The surface that the binder covered on this Aeromonas cell division protein was built from two helical stretches. One offered small nonpolar side chains flanked by histidines and arginines, and the other was rich in leucine, alanine and glycine. The binder was a 66-residue helical miniprotein. All structures and binding effects described here were computed, and none was measured.

The target sequence was: MKVIALQGIRGGVGTTAIVAGLAQAAHEQGARVLAVDLCPDNQLGIHLGLPHDDPGGWSRLTQPAREWRGALHRREEGLDLLSHGGGEGASAEWLAGIDGYDLVLLDLPLGMAPVIPCRRLLVVNADANCHVRLHRHPWAADERLLVTQFSSQRALQQGLLDLWLAGGLPLLNLHLHRDEAMAEAMAAKLPVGRYAPTSLVAHELAALATWCLAEGEAPR

The starting binder was: DDEDDFDDEELREIVEDVFKQLYEIMKKKGKVEDKEELKEEVKELFEENGDNLLSLFEKLIALLRR

A model of the two together, with the target as the first chain:
């Protein structure tokens, strides 16, 4: 079972939409996928088609370690969601008891450390604000950098990517390009692979899903 | 702004690291004639643009294209 946590360097980089799109892409490749929303703002379920007013969520359970299976939302056969539910003071230690999946994706809020062993993707935009925040970032040994909303035609973005490579930052060889299909999919309350399966970003999320499911080394 | 809060000393350290990275990239391309001249250009850009993060980085990155 592979566990991958996605976390933005700041708000507004699009982490939750990426988690939803990645979950759908991995499911389409035949993986049994669980997407877990650890963010109190409870947005991941909306990206996977839950009603905004859904009363569920793991944070509302009295004993989530025993009860989490009862809070599952099945989106499709082999694609499950645990929404957050907006509960206060919820502990995520129950994650250690998850089984039955090939891939578990964690939508991790800003500043939260993962409570279980996992591979970490730090989500950024290629902009000056993210560059400054990356300077402060306490890198984990297995953490990789995922650039999203990327446009190689913008000199600032390409130049920042070049600087990050020269600085030895742990970039994936894969970037998610800026694609209006992501915003359209979010408005449609679908992951982008369902909304616009032929879009550039849907293909890039499929490649990222292949990387997540691969055994051994991450792509260069 | 809490999200963009950083002091001048921290920004100075960041710009010094950017200089090192710019120098390495430009040196590989054969575009650097004088390391100290590049260092002074980066310092001038920081002094002129330190209050506008976007402007500062646009100008620092523009050095790669000359």
């Amino acid at each position: 079972m592979k566990v991958i946590a996605l976390q933005g360097i700041r708000g507004g980089v699009g982490t939750t939409a990426i988690v939803a799109g990645l979950a759908q892409a991995a499911h389409e490749q035949g993986a049994r996928v669980l997407a877990v929303d650890l963010c109190p703002d409870n947005q991941l379920g909306i990206h996977l088609g839950l009603p905004h007013d859904d009363p569920g969520g793991w944070s509302r359970l009295t004993q989530p370690a025993r009860e989490w299976r009862g809070a599952l939302h099945r989106r499709e056969e082999g694609l499950d969601l645990l929404s957050h539910g907006g509960g206060e003071g919820a502990s995520a230690e129950w994650l250690a008891g998850i089984d039955g999946y090939d891939l578990v994706l964690l939508d991790l809020p800003l500043g939260m450390a993962p409570v279980i062993p996992c591979r970490r993707l730090l989500v950024v935009n290629a902009d000056a604000n993210c560059h400054v925040r990356l300077h402060r970032h306490p890198w984990a040994a297995d953490e990789r950098l995922l650039v999203t909303q990327f446009s190689s035609q913008r000199a600032l973005q390409q130049g920042l990517l070049d600087l990050w490579l020269a600085g030895g930052l742990p970039l994936l060889n894969l970037h998610l390009h800026r694609d209006e299909a992501m915003a359209e999919a979010m408005a449609a309350k679908l992951p982008v692979g369902r909304y616009a399966p032929t879009s550039l970003v849907a293909h890039e999320l499929a490649a990222l899903a292949t990387w997540c499911l691969a055994e051994g080394e991450a792509p260069r | 702004d809490d999200e963009d809060d950083f002091d001048d000393e921290e920004l100075r350290e960041i710009v010094e690291d950017v200089f090192k990275q710019l120098y390495e990239i430009m040196k590989k391309k054969g575009k650097v004639e004088d390391k100290e001249e590049l260092k002074e250009e980066v310092k001038e850009l920081f002094e002129e643009n330190g209050d506008n993060l976007l402007s500062l980085f646009e100008k620092l990155i523009a050095l790669l294209r000359r």

In the starting model, the binder's first helix ran across both stretches. Its E10 formed a salt bridge with target R136, D17 hydrogen-bonded to target H135, and I14, V18, Q21, L22 and I25 lay along a track from target V132 to G167. The third helix added L53, F57, I61 and R65, reaching from target A128 to A155 and L156. A script chose the substitutions, making each design from the incumbent, the best design up to that point. Every substitution was in the binder, and residues numbered above 100 belong to the target.

The first design carried Q21L, replacing a first-helix glutamine that rested against target G167. Here the substitution sharply lowered predicted binding, and the starting design remained the incumbent. The model could not place the variant on the target with confidence, so there were no new contacts to read. Leucine is similar in size to glutamine but lacks its polar amide, and the contacts did not explain why that exchange cost so much in this sequence.

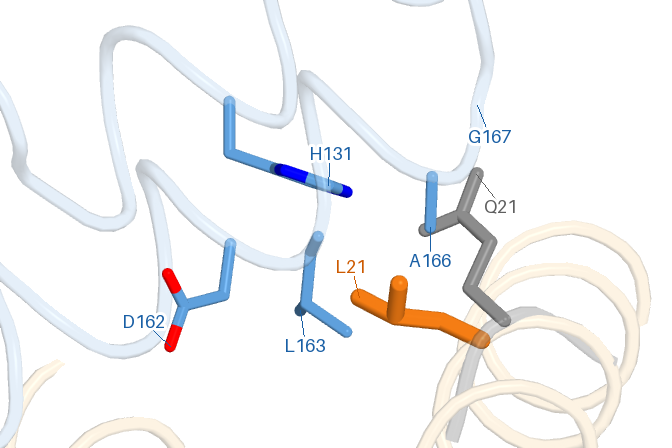
Q21L laid onto the earlier design's pose near target H131, D162, L163, A166 and G167, with the old side chain in gray, the new one in orange and target residues in blue. Dashes in these pictures mark polar contacts in a single prediction; the text goes by what most predictions agree on, which may be fewer bonds.

E24K reversed the charge of a glutamate farther along the same helix, one with no lasting target contact. With E24K in place, predicted binding was stronger than for the incumbent, and the substitution was carried forward. The lysine hydrogen-bonded to the backbone of target A166, and binder Q21 also came to rest on that alanine. Carbonyl oxygens near the end of a helix often lack partners, and lysine can donate a hydrogen bond to them where a charged glutamate cannot. That probably helped secure this edge of the interface.

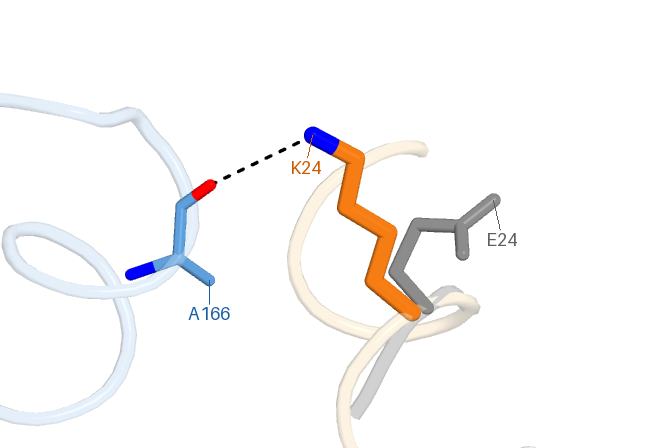
E24K beside target A166.

E10W put a large aromatic ring in place of the first-helix glutamate that lay against target R136 and formed a salt bridge with it. The substitution was expected to weaken the complex, and it was not kept. The tryptophan touched target V132, H135 and R136 and hydrogen-bonded to the V132 backbone. Binder E13 picked up a salt bridge to R136 and a hydrogen bond to H135, and D17 settled against H135, while D5 lost its backbone hydrogen bond to R136. The added contacts apparently did not repay the loss of the original charge pair.

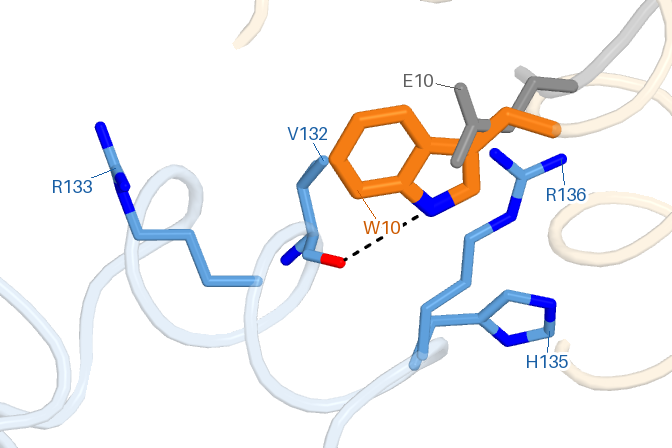
E10W among target V132, R133, H135 and R136.

E10A cut the same glutamate, the partner of target R136, back to a methyl group. The E10A variant showed much poorer predicted binding and was set aside. Alanine kept no persistent contact with the target. It neither paired with the arginine nor covered the surrounding surface, which may be why it fared worse than tryptophan.

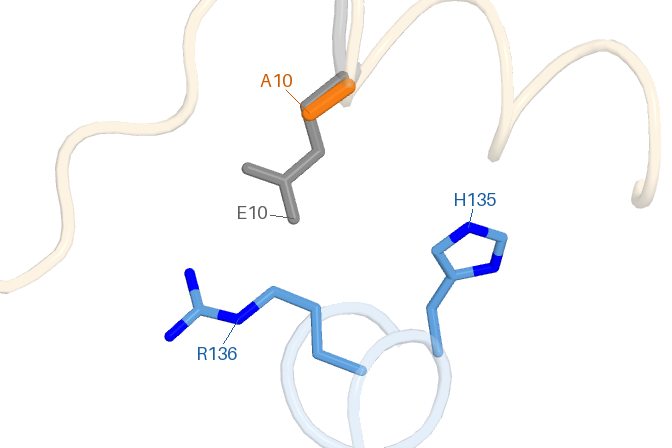
E10A with target H135 and R136.

The next design combined E3P and E13L. In the incumbent, E3 of the N-terminal loop formed a salt bridge with target R133, while E13 of the first helix only grazed target H135. What the pair did was greatly reduce predicted binding, so neither was retained. No reliable placement on the target emerged. Removing two acids near an arginine-bearing surface may have weakened the electrostatic attraction, and proline would also have constrained the loop, but the two effects could not be separated.

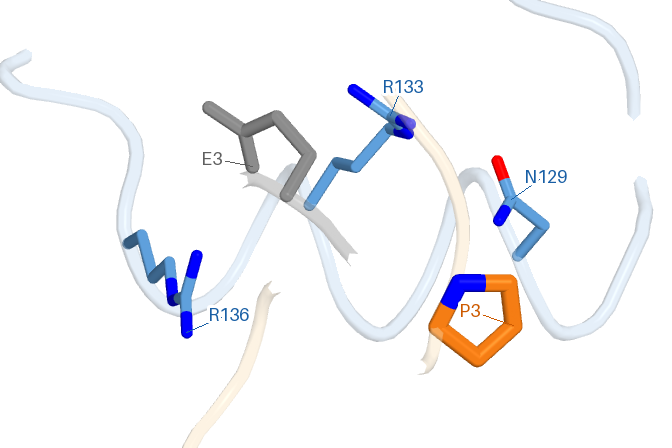
E3P laid onto the earlier design's pose, with target N129, R133 and R136.

I14V removed a single methyl group from a first-helix isoleucine that packed against target V132 and H135. Here the substitution raised predicted binding, and it joined E24K in the incumbent. Valine kept both contacts, and new ones appeared around it: binder F6 with target R133, D17 against H135, and V18 with H131. The smaller side chain plausibly let the helix sit more snugly, bringing its neighbors within reach of the target.

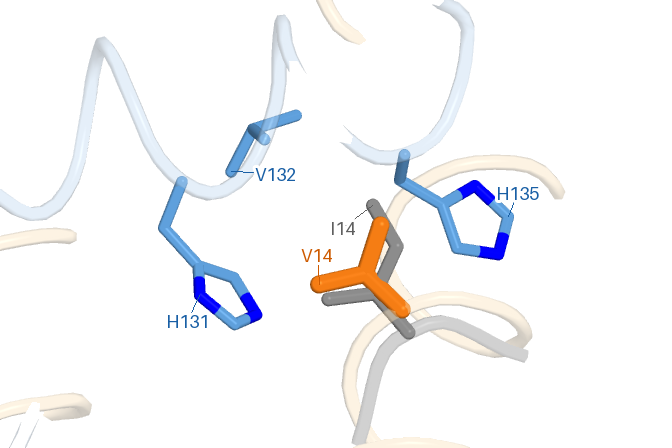
I14V near target H131, V132 and H135.

E10A and E13L were then made together, replacing the salt-bridge partner of target R136 and the glutamate that brushed target H135. With both in place, predicted binding was far weaker than for the incumbent, which stayed as it was. The modelled complex had no dependable arrangement. E10A had already been very costly alone and could account for the result, leaving the contribution of E13L unknown.

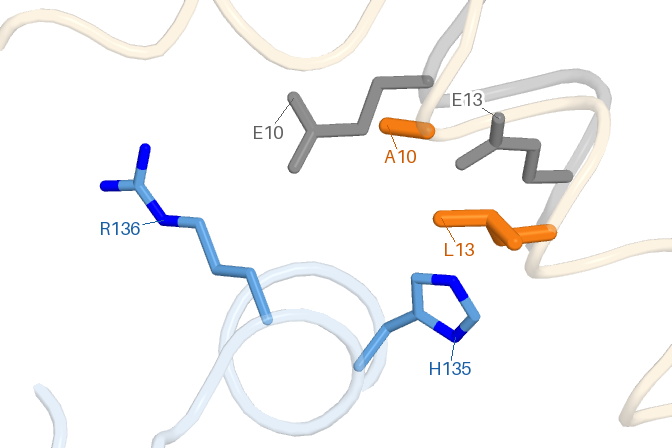
E13L and E10A with target H135 and R136.

E3H changed the loop glutamate, which in the current incumbent made only glancing contact with target N129 and R133. The substitution was expected to leave the complex essentially unchanged, and it was not adopted. Histidine formed no stable contact with the target. The acid at position 3 therefore seemed dispensable in this background, as might be expected near a flexible chain end.

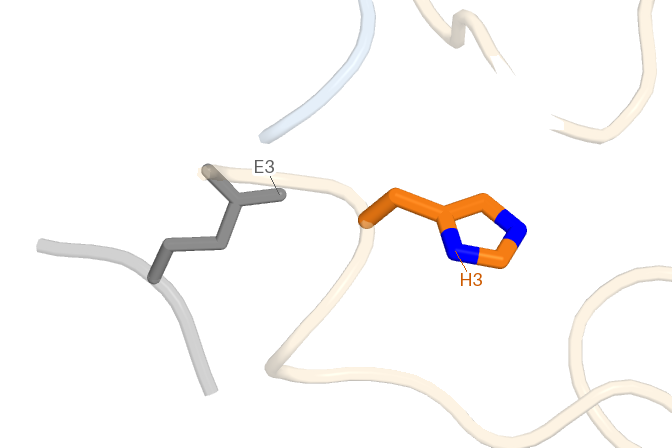
E3H with the old binder laid onto the new pose and no target residue close enough to be drawn.

D5F placed an aromatic ring in the same loop, at an aspartate that scarcely reached target R136. The D5F variant showed about the same predicted binding, and the incumbent stood. Phenylalanine met the arginine just as lightly. A hydrophobic side chain helps mainly when it is buried, and this position apparently gave it little to lie against.

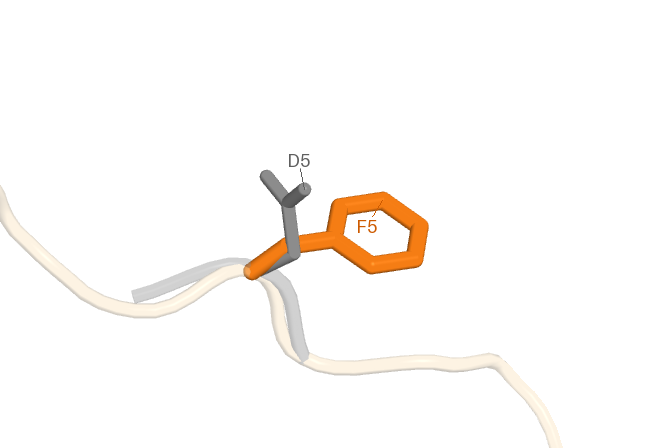
D5F, with no target residue close enough to be drawn.

E10K put a positive charge on the first helix where the glutamate had paired with target R136. What E10K did was cut predicted binding severely, and it was discarded. The model found no convincing way to seat the variant, and repulsion between lysine and arginine was a likely cause. Aromatic, small and basic replacements had now all fallen short, which pointed to the negative charge as the valuable feature of position 10.

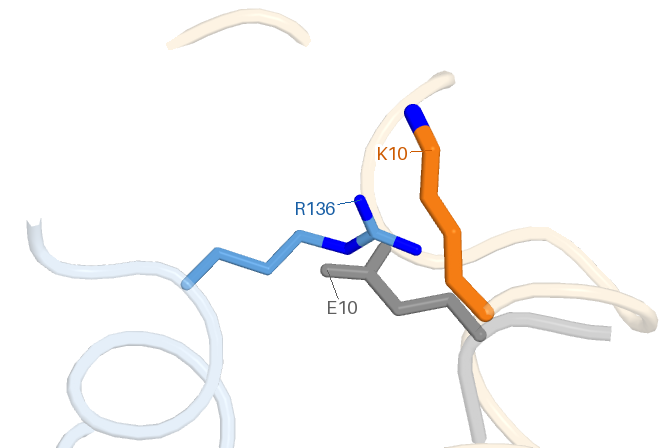
E10K with target R136.

L22I exchanged a first-helix leucine, which lay against target L163, for its beta-branched isomer. Here the substitution kept predicted binding steady, and the incumbent retained leucine. Isoleucine only skimmed L163, but binder L64 gained a contact with that residue. The nonpolar cluster seemed able to share out the task of covering L163, with one contact making up for another.

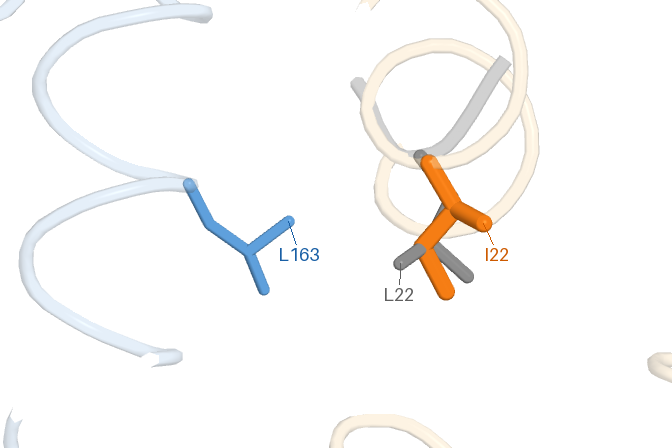
L22I beside target L163.

D5E lengthened the loop aspartate that lay at the fringe of target R136, while preserving its charge. With D5E in place, predicted binding was about the same as for the incumbent, and the substitution was not taken up. The new residue made a backbone hydrogen bond with R136, but such a bond in an exposed loop competes with water and may add little. Aspartate, phenylalanine and glutamate had all served about equally at this position.

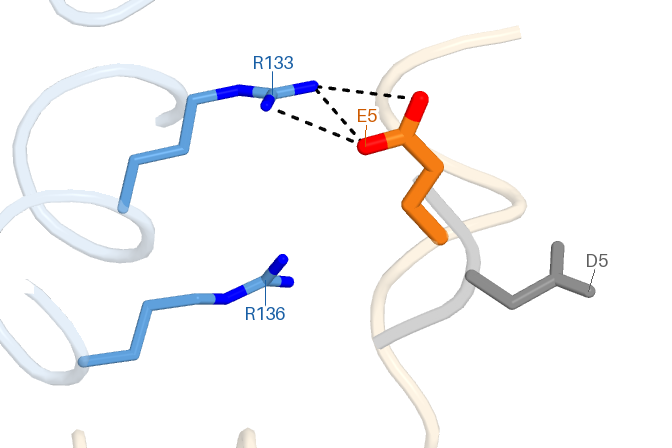
D5E with target R133 and R136.

Q21F introduced a phenyl ring at the first-helix glutamine, which now rested on target L163 and G167. The substitution was expected to weaken the complex greatly, and it was dropped. No trustworthy bound structure was obtained. The ring may have been too bulky where the helices approached closely over the glycine, although size alone would not explain the earlier result with leucine.

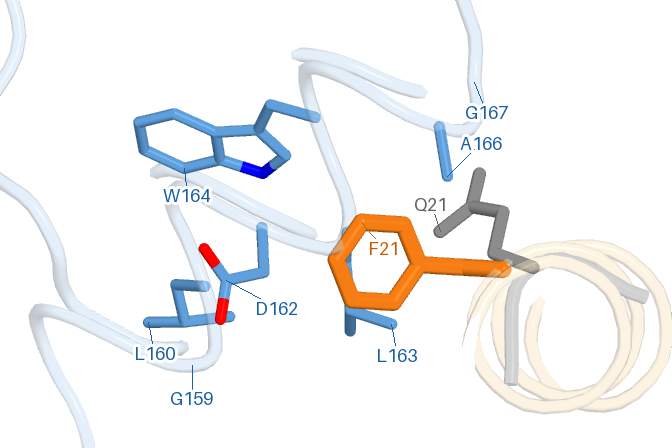
Q21F laid onto the earlier design's pose, with target G159, L160, D162, L163, W164, A166 and G167.

Another design paired Q21L with S55R. The glutamine lay on target L163 and G167, whereas the serine, in the third helix, had no regular contact with the target. The double variant showed better predicted binding and became the incumbent. L21 packed against target L163, A166 and G167, a nonpolar patch chemically suited to leucine, while R55 stayed clear of the target. Yet Q21L alone had fared very badly in the starting sequence. E24K and I14V may have settled the helix enough to accommodate it, or R55 may have helped indirectly through helix stability or overall charge. Neither substitution was tested alone in this background, so the gain could be credited only to the pair.

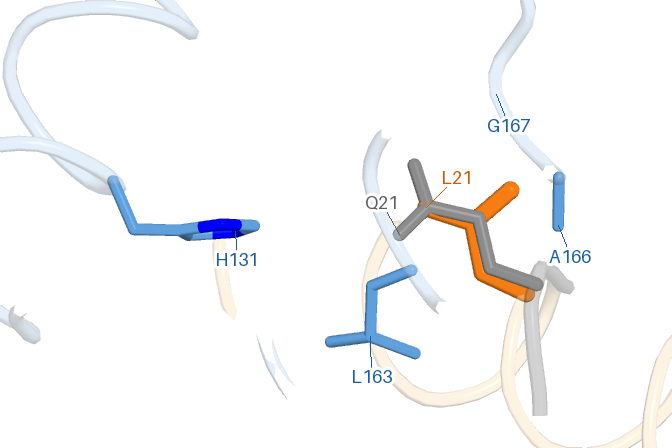
Q21L with target H131, L163, A166 and G167.

E13D and L53I were also made together, shortening the first-helix acid that grazed target H135 and reshaping a third-helix leucine that packed on target A128 and V132. What they did was leave predicted binding roughly as it was, and neither was carried forward. D13 still made only marginal contact with H135, while I53 kept A128 and traded V132 for N129. Both substitutions preserved the chemical character of their positions, which probably explained the tolerance.

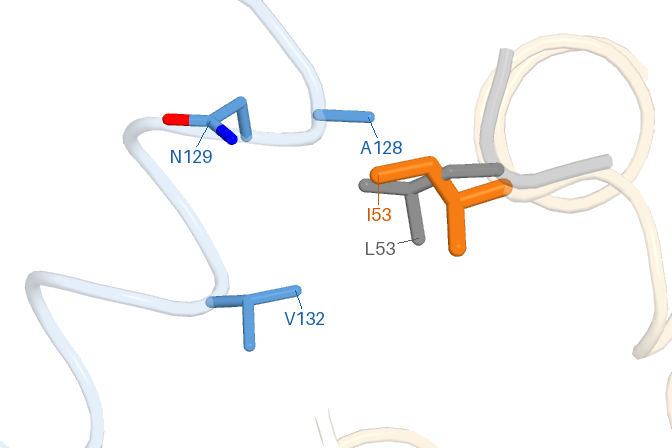
L53I near target A128, N129 and V132.

The best design overall carried I14V, Q21L, E24K and S55R. Its predicted binding was far better than that of the starting design, and its interface was modelled with confidence.

Its sequence was: DDEDDFDDEELREVVEDVFKLLYKIMKKKGKVEDKEELKEEVKELFEENGDNLLRLFEKLIALLRR

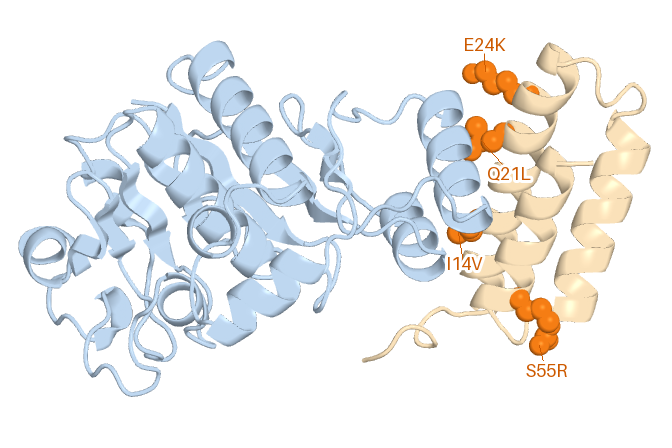
The whole final complex, with the target in pale blue, the binder in pale orange and the side chains that differ from the start as orange spheres.

Taken together, the predictions favored a nonpolar binding face with a polar anchor at each end. One anchor was glutamate at binder position 10, paired with target R136, and the other was lysine at 24, bonded to the backbone of target A166. Between them, compact valine was preferred to isoleucine at 14, over target V132 and H135, with D17 hydrogen-bonded to H135 alongside. V18, L21, L22 and I25 surrounded target L163, although leucine at 21 was favored only in company with the other three retained substitutions. F6 and L11 covered target V132, and L53, F57, I61 and R65 completed the face. Of these six, only L53 was varied, so the support for the others came from their modelled contacts alone.

Loop positions 3 and 5 tolerated the single replacements tried, and conservative changes at 22, or at 13 and 53 together, made little difference. The predictions argued against removing or reversing the charge at position 10 and against an aromatic ring at 21. They also advised caution with E3P and E13L, which appeared only in combinations predicted to bind much more weakly.